Student: The target is Maintenance of telomere capping protein 2 (MTC2) from Saccharomyces cerevisiae: MGDHNLPDFQTCLKFSVTAKKSFLCMYRDSVSKEKLASSMPSTCDIQLKRAINDAYPGGGIKVTVLNSTTASLDSLATTHVKEFEIVIIPDINSLLQPDQAKLVKIMRDCTVAIEKAQSTRIFIGVVHWNNPVQPSGAAKDGDEAGKPAPKTRIFLPTSLRMGAWLKHKFWFACAPPYLDFESSTESSINTRANNSIGMAEEEKQEPESKRSIILNEEANLNDVFVGSTVRRYILDIMVHLRTHRLTYNAKAGGVYTNSLDDVVLLSRLIGLHSGKMFVSPSHVKEASRWYFPMHLELVQRSSMDSSLLYGSDPNLVDEMLEKLAKIKCEEVNEFENPLFLESLVVKNVLSKVVPPV

The starting binder is this nanobody: EVQLVESGGRLVRTGGSLRLSCAASGFTFSNYFMGWFRQAPGKEREVVAAMSLTGYSQYYADFVKGRFTISRDNAKNTVYLQMNSLKPEDTAVYYCAAERFLGYNEDHTYTHWGQGTQVTVSS

Predicted complex (target, then binder):
């Protein structure tokens, strides 16, 4: 079932290191903007550094955290590191537009450097999101305490507070790493410390074979076959997403021409990860569920609906948006995925586009 | 009801200092980009400074050149503008603004505005 859940950090990290692609990591804020009470890791950057070091313990990856603002970006633009570098941007969706533009230029330059085999620098952008759950004041009954809490219409983040050009520098978004952390209230997470010890043992038992496979996967990745009918299937999905009623047509729904290359690459990675040297339609569907929700540009109000430029009734658009919001609130726990509505659009398109097999 | 109320504007001598405050209510303050704008008589409204949700990213117009500092206190739902080394050309009505989606350095991108506070710098 991963249709409405973010993909896991470990797999996303491995794919992104292999493909030399940047990605987003979605951290849920508390309602009060305080850290989650049951977990006391100091910051998301410490969690991410630990997860990266656990995945690549040999020290072959340098991890850099941008803990300050414009000065750190200026310094990054002028520095060069010989190792594979992962740069963590701890609060990417809090950047003001001038800093976002600067980051886009830095990332574009890094892409060119990768293409020329001069250096490898990829980025992990941490997105802090919040979908406040507000029970209705009169309807929050103690008598219903054993049932799932009644869900008011949650104000869904309609953007990641990132401009389209910056979003396109990242190929997908993932869940934060699952790291066990001992806390003073240990009752709910004590088995996580044992799991961390078990993870280390599994890592020790697998490091040579699994890391050797990961370190060599770039070469194998280019050998994963993508047939013309599979490429056409990807293009059909993209066309349906661009023309979907809920997508903002003025920005191609967020689905640009270079999305084909990223979806093909991700499909190859998924196929290779499953032990295949070819891409099947199921690999494309999974790649599409990872890639497109983060890139889609949805209509939030009738004034943004591109179908109004082609004769649609704004009242009908508002009714459809309201209906989708209702379905989301009633049927699925939206607390776990800030891209849930976008994921529903992708699921809808995938159900309608006929795969070649 | 969204409200932004500026305070602290007054008459100040050239070279003096002044601190503006903007109290916010009716929305989750910590989810908004905050900005200070100014409008001198006969001129268009222009950005002075802007600040992200947590202060991770800040913007200052070139004409302030290190003389002004924006800050915010999310616990008090308040954004501040510390203005030092004031010049007569800083005379304007100063506005507080809030935006939820993207923190731009242009006034038309902010959805919530205060009524303004007058700052006058005498020569």
């Amino acid at each position: 079932m991963g249709d409405h859940n973010l993909p896991d950090f470990q797999t996303c990290l491995k794919f992104s290191v292999t493909a030399k692609k940047s990605f987003l990591c979605m951290y849920r804020d508390s309602v009060s903007k305080e850290k989650l009470a049951s977990s006391m890791p100091s910051t998301c950057d410490i969690q991410l550094k630990r997860a990266i070091n656990d995945a690549y313990p040999g020290g072959g990856i340098k991890v850099t955290v941008l803990n300050s603002t414009t000065a750190s970006l200026d310094s990054l633009a002028t520095t060069h590191v010989k190792e594979f570098e992962i740069v963590i941007i701890p609060d990417i969706n809090s950047l003001l537009q001038p800093d976002q533009a600067k980051l886009v230029k830095i990332m574009r330059d890094c892409t060119v450097a990768i293409e020329k085999a001069q250096s490898t620098r990829i980025f992990i952008g941490v997105v802090h999101w919040n979908n406040p759950v507000q029970p209705s004041g009169a309807a929050k009954d103690g008598d219903e305490a054993g049932k799932p809490a009644p869900k008011t219409r949650i104000f869904l983040p309609t953007s990641l507070r990132m401009g389209a050009w910056l979003k396109h520098k990242f190929w997908f978004a993932c869940a934060p790493p699952y790291l066990d952390f001992e806390s003073s209230t240990e009752s709910s997470i004590n088995t996580r410390a044992n799991n961390s010890i078990g993870m280390a043992e599994e890592e020790k038992q697998e490091p040579e074979s699994k890391r050797s496979i990961i370190l060599n996967e770039e070469a194998n990745l280019n050998d994963v076959f993508v047939g013309s009918t599979v490429r056409r299937y990807i293009l059909d999905i993209m066309v349906h997403l661009r023309t979907h009623r809920l997508t903002y047509n003025a920005k191609a729904g967020g689905v640009y021409t270079n999305s084909l290359d990223d979806v093909v690459l991700l499909s190859r990675l998924i196929g290779l990860h499953s032990g295949k040297m070819f891409v099947s339609p199921s690999h494309v569907k999974e790649a599409s569920r990872w890639y497109f929700p983060m890139h889609l540009e949805l209509v939030q109000r009738s004034s943004m609906d591109s179908s109004l430029l082609y004769g649609s009734d704004p009242n009908l658009v508002d009714e459809m948006l309201e209906k989708l919001a209702k379905i989301k609130c009633e049927e699925v726990n939206e607390f776990e995925n800030p891209l849930f509505l976008e994921s529903l659009v992708v699921k809808n398109v995938l159900s309608k586009v006929v795969p070649p097999v | 009801e969204v409200q932004l109320v500026e305070s602290g504007g007054r008459l100040v001598r050239t070279g003096g200092s002044l601190r503006l405050s903007c109290a916010a209510s009716g929305f989750t303050f910590s989810n908004y980009f905050m900005g200070w704008f100014r409008q001198a008589p006969g001129k268009e409204r222009e950005v002075v400074a802007a600040m992200s949700l947590t202060g991770y990213s800040q913007y200052y117009a070139d004409f302030v050149k290190g003389r002004f500092t924006i800050s915010r206190d999310n616990a008090k739902n308040t954004v501040y503008l510390q203005m030092n080394s004031l010049k007569p050309e800083d005379t304007a009505v100063y506005y507080c603004a809030a935006e939820r989606f993207l923190g731009y350095n242009e006034d038309h991108t902010y959805t919530h505005w205060g009524q303004g506070t007058q700052v006058t710098v005498s020569s």

Tutor: All the structures and binding outcomes we discuss are computed predictions, not measurements.

Student: Numbering each chain sequentially, what happens to binding when the nanobody carries M51I/Y59F in CDR2?

Tutor: Binding probably improves, and this becomes the baseline. The starting design has no reliable placement on MTC2, but now F59 rests against target P98 and I51 grazes target L96. Phenylalanine may suit that nonpolar spot better than tyrosine, though neither mutation can take the credit alone.

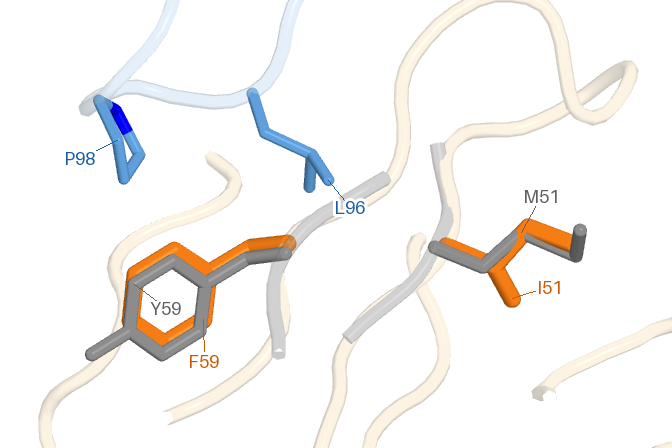
M51I/Y59F beside target L96 and P98, with old side chains gray, new ones orange and target residues blue. Dashes in these pictures mark polar contacts in a single prediction; the description keeps to bonds found in a majority of the models.

Student: Does F101W, in CDR3, gain or lose affinity against that baseline?

Tutor: It is predicted to lose affinity, so F101 stays. The phenylalanine only brushes target R161, and with tryptophan the binder's placement becomes uncertain. The larger ring may be hard to accommodate.

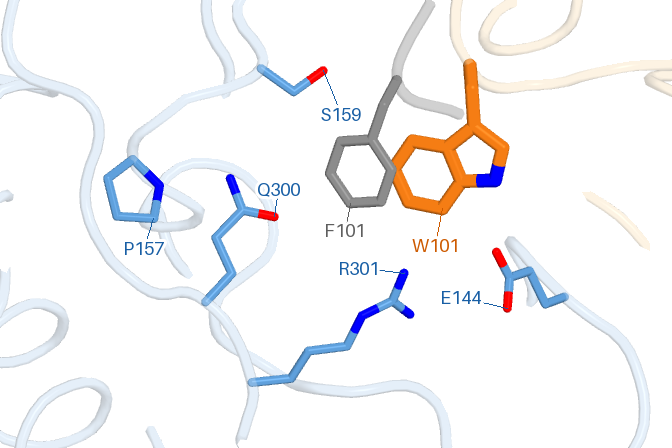
F101W with target E144, P157, S159, Q300 and R301.

Student: What is the expected affinity change for F59Y/Y104M?

Tutor: A large decrease, so the baseline holds. F59 lies against target P98 and Y104, in CDR3, against target Q97, whereas the variant has no dependable pose. Trading a flat ring for flexible methionine could cost packing, but the return to Y59 could also be responsible.

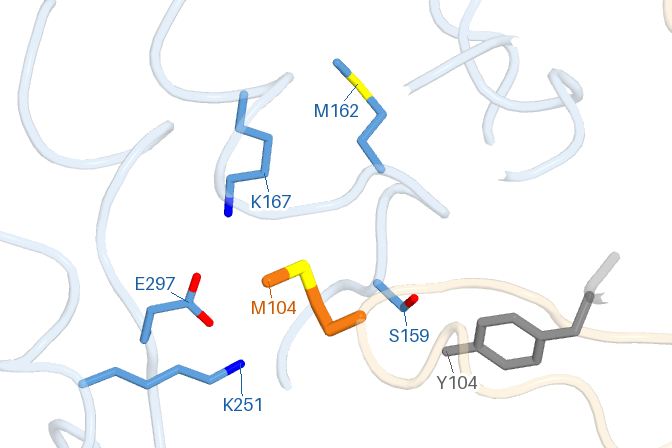
Y104M, with the old binder laid onto the new pose, among target S159, M162, K167, K251 and E297.

Student: How does binding respond to S57G/F59Y?

Tutor: It probably deteriorates sharply, and neither mutation is kept. S57 in CDR2 nestles against target L95 and L96, hydrogen bonding to the L96 backbone and to D99. Glycine lacks the hydroxyl and makes a loop more flexible, which may be why no clear pose emerges, although F59Y again clouds the comparison.

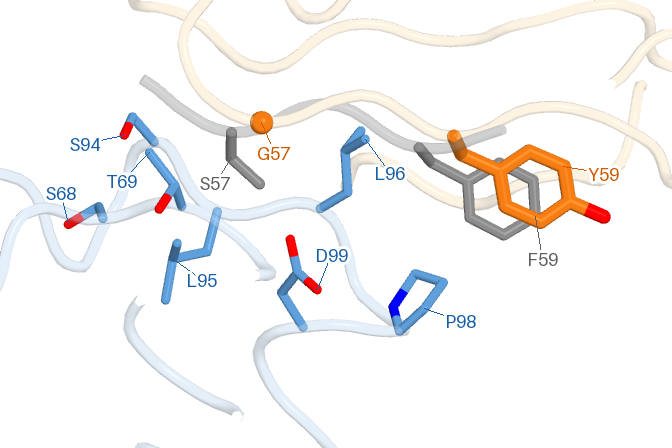
S57G/F59Y with target L95, L96, P98 and D99.

Student: Does F33M/F59Y gain or lose affinity?

Tutor: It loses a great deal of predicted affinity and is set aside. F33 in CDR1 contacts target S94, L96 and R161, and the variant cannot be placed with confidence. A rigid ring plausibly supports leucine and arginine better than methionine does, but this step also includes F59Y, so the cause is unresolved.

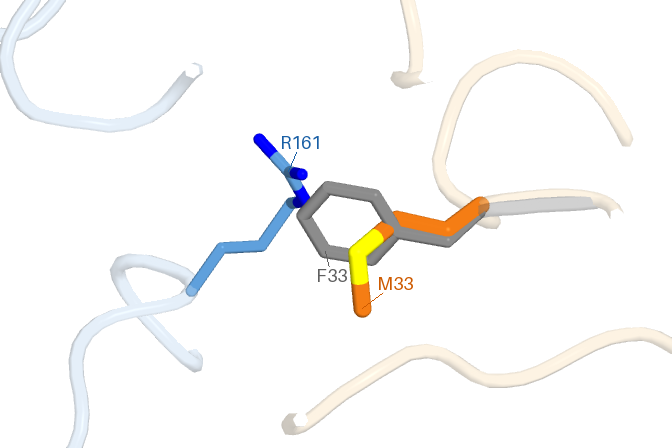
F33M near target R161, with the old binder laid onto the new pose.

Student: What change should we expect from R100L/N105D in CDR3?

Tutor: A large drop in predicted affinity, with no trustworthy pose, so we keep the baseline. There, R100 hydrogen bonds through its backbone to target R161 despite their like charges, and N105 sits against target P98. Leucine would remove that repulsion, so perhaps it disturbs the loop, or aspartate's charge is unwelcome beside proline. This step cannot separate the two.

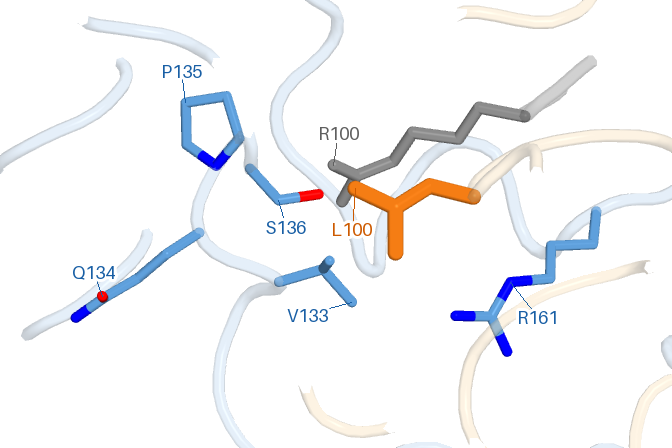
R100L with target V133, Q134, P135, S136 and R161.

Student: What happens to binding with N105T/T111Q, also in CDR3?

Tutor: It probably improves greatly, and both mutations enter the baseline. T105 meets target P98 as asparagine does, while position 111 makes no lasting contact either way. Binder L102 gains a backbone hydrogen bond to target Q97 and leaves target M162, and binder L53 loses its packing against target R161. Branched threonine may settle the loop, but an indirect contribution from Q111 remains possible.

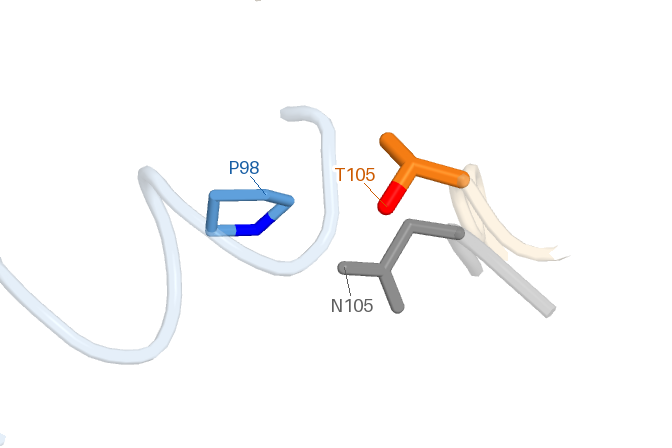
N105T beside target P98.

Student: Is affinity gained or lost with Y56L in CDR2?

Tutor: The prediction is a heavy loss, so Y56 stays. Tyrosine fits among target N67, T69, I89, P90, D91 and L95, hydrogen bonds to the L66 backbone, and bonds through its own backbone to T69. Leucine merely skims target S38, S39, T69 and D91. Binder L53 and L102 gain some packing, but hydrogen bonds from binder N31 to target R161 and binder S52 to target S94 disappear. This site seems to need a long ring with a polar tip.

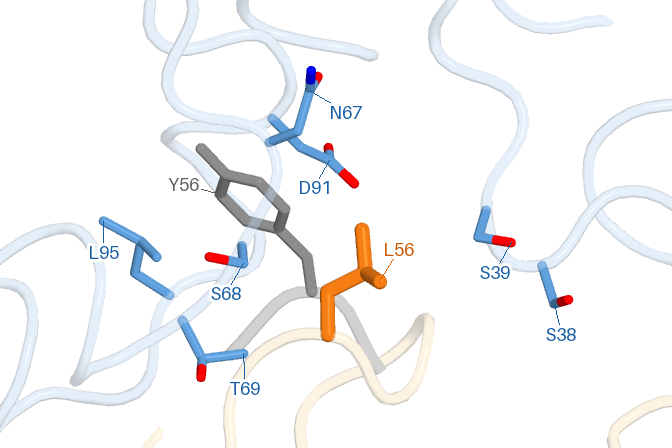
Y56L with target S38, S39, N67, T69, D91 and L95.

Student: What is the expected affinity change for S52T/Q111T?

Tutor: A steep decrease, leaving the baseline unchanged. S52 in CDR2 fits against target S94, hydrogen bonding to its backbone and side chain, while Q111 has no stable partner. The variant finds no convincing pose. Threonine keeps a hydroxyl at 52, so its extra methyl may crowd the site, though Q111T could contribute too.

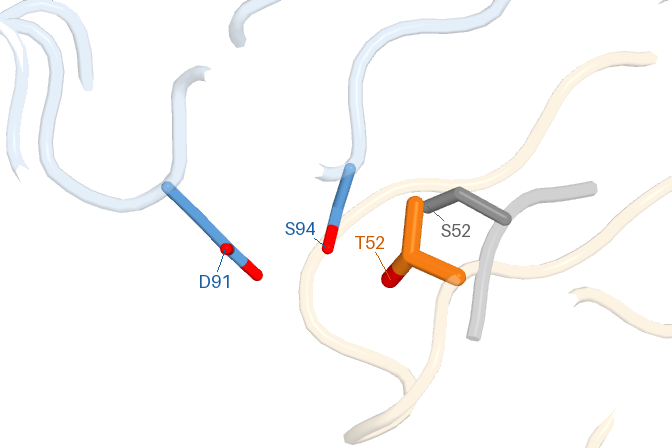
S52T beside target D91 and S94.

Student: And what happens when the binder carries T105S/Q111T?

Tutor: Binding probably becomes much weaker, and the pair is dropped. Serine lacks the methyl that may help T105 lean on target P98, and the placement is no longer reliable. Since this step shares Q111T with the previous one, I cannot dismiss position 111 just because it lacks contacts.

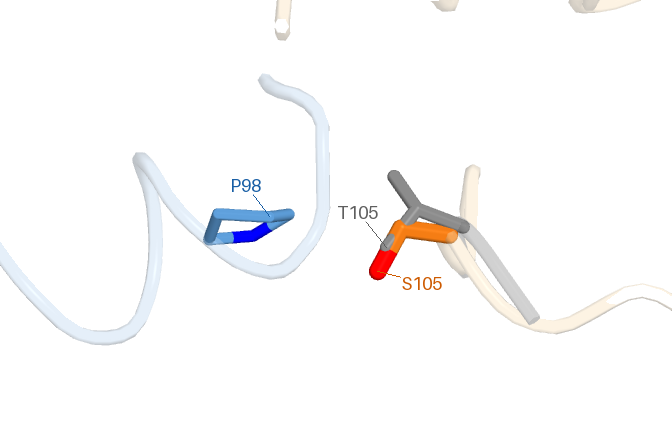
T105S beside target P98.

Student: Does L53D, in CDR2, gain or lose affinity?

Tutor: It gains substantially in the predictions and becomes the baseline. Leucine hardly reaches target S94 and R161, whereas aspartate forms salt bridges with target K33 and R161 and a hydrogen bond to S94. Binder T54 also gains a hydrogen bond to S94, and the backbone of binder F101 gains one to R161. A negative charge between two positive side chains likely anchors this region in a way leucine cannot.

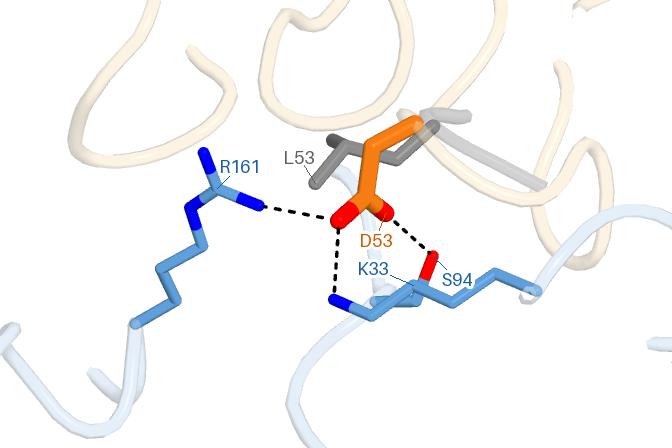
L53D with target K33, S94 and R161.

Student: What affinity change is expected from Y56N/Q111Y?

Tutor: A decrease, so neither is carried forward. N56 hydrogen bonds with target S68, T69 and D91 but gives up tyrosine's packing against I89, P90 and L95. Y111 just reaches target K147. The pose shifts, bringing binder V2 and F27 against target D143 while binder N31, S52 and T54 lose hydrogen bonds. The new contacts apparently fail to replace the ring, though both mutations may matter.

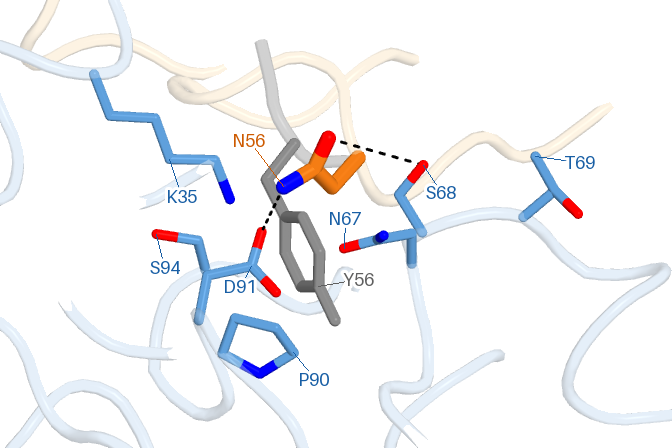
Y56N with target N67, S68, T69, P90 and D91.

Student: What does F101L do to binding?

Tutor: Binding probably stays level, and the baseline keeps F101. Its hydrogen bond to target R161 comes from the backbone, and leucine retains only a glancing contact with that residue. Neither the ring nor that bond appears essential, even though bulkier tryptophan fares worse on an earlier baseline.

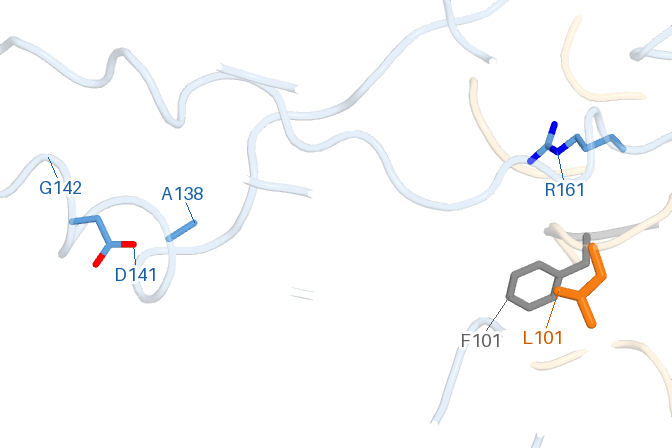
F101L with target A138, D141, G142 and R161.

Student: Does S57N gain or lose affinity?

Tutor: It is predicted to lose a lot, so S57 remains. Serine's close fit with target L95, L96 and D99 gives way to an uncertain pose. Asparagine can hydrogen bond too, but may be too large here. With the less clear-cut glycine result, this suggests a need for both small size and a hydroxyl.

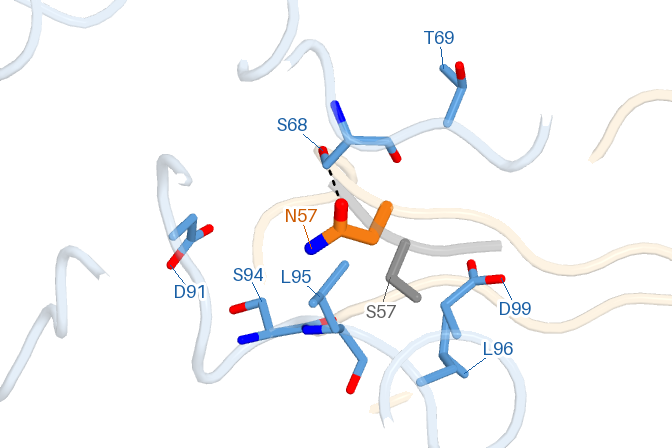
S57N with target S94, L95, L96 and D99.

Student: Which design comes out best overall?

Tutor: The one carrying M51I/L53D/Y59F/N105T/T111Q, which has a confidently modelled interface and far better predicted binding than the start: EVQLVESGGRLVRTGGSLRLSCAASGFTFSNYFMGWFRQAPGKEREVVAAISDTGYSQFYADFVKGRFTISRDNAKNTVYLQMNSLKPEDTAVYYCAAERFLGYTEDHTYQHWGQGTQVTVSS

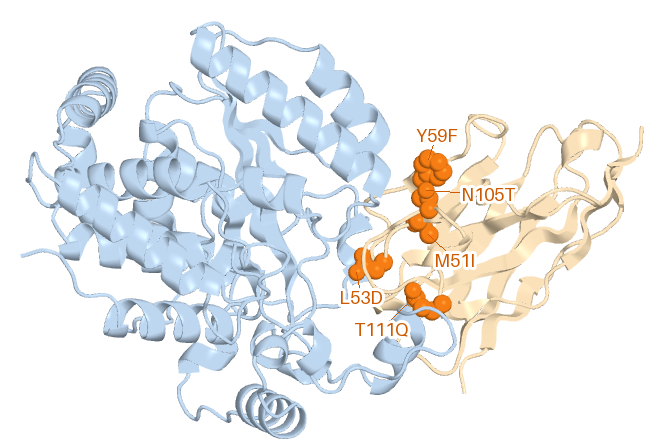
The whole final complex, with the target pale blue, the binder pale orange and side chains that differ from the start as orange spheres.

Student: So what does this target want from a binder?

Tutor: The predictions favor a CDR2 fitted closely to the target's stretch from I89 to D99. The clearest preferences, from single mutations, are aspartate at 53 between target K33 and R161, tyrosine at 56 for broad packing and a hydrogen bond, and serine at 57 beside target L96 and D99. The small hydroxyl residues S52 and T54 add bonds to target S94.

Around that core, they favor binder F33 against target L96 and R161, F59 and T105 against target P98, and Y104 against target Q97, with the CDR3 backbone bonding to Q97 and R161. These preferences, like those for I51, S52 and Q111, rest on paired mutations and are less certain. Position 101 accepts phenylalanine or leucine. The predictions argue against tryptophan there, leucine at the charged site around 53, losing the ring at 56, and enlarging or removing the small side chain at 57.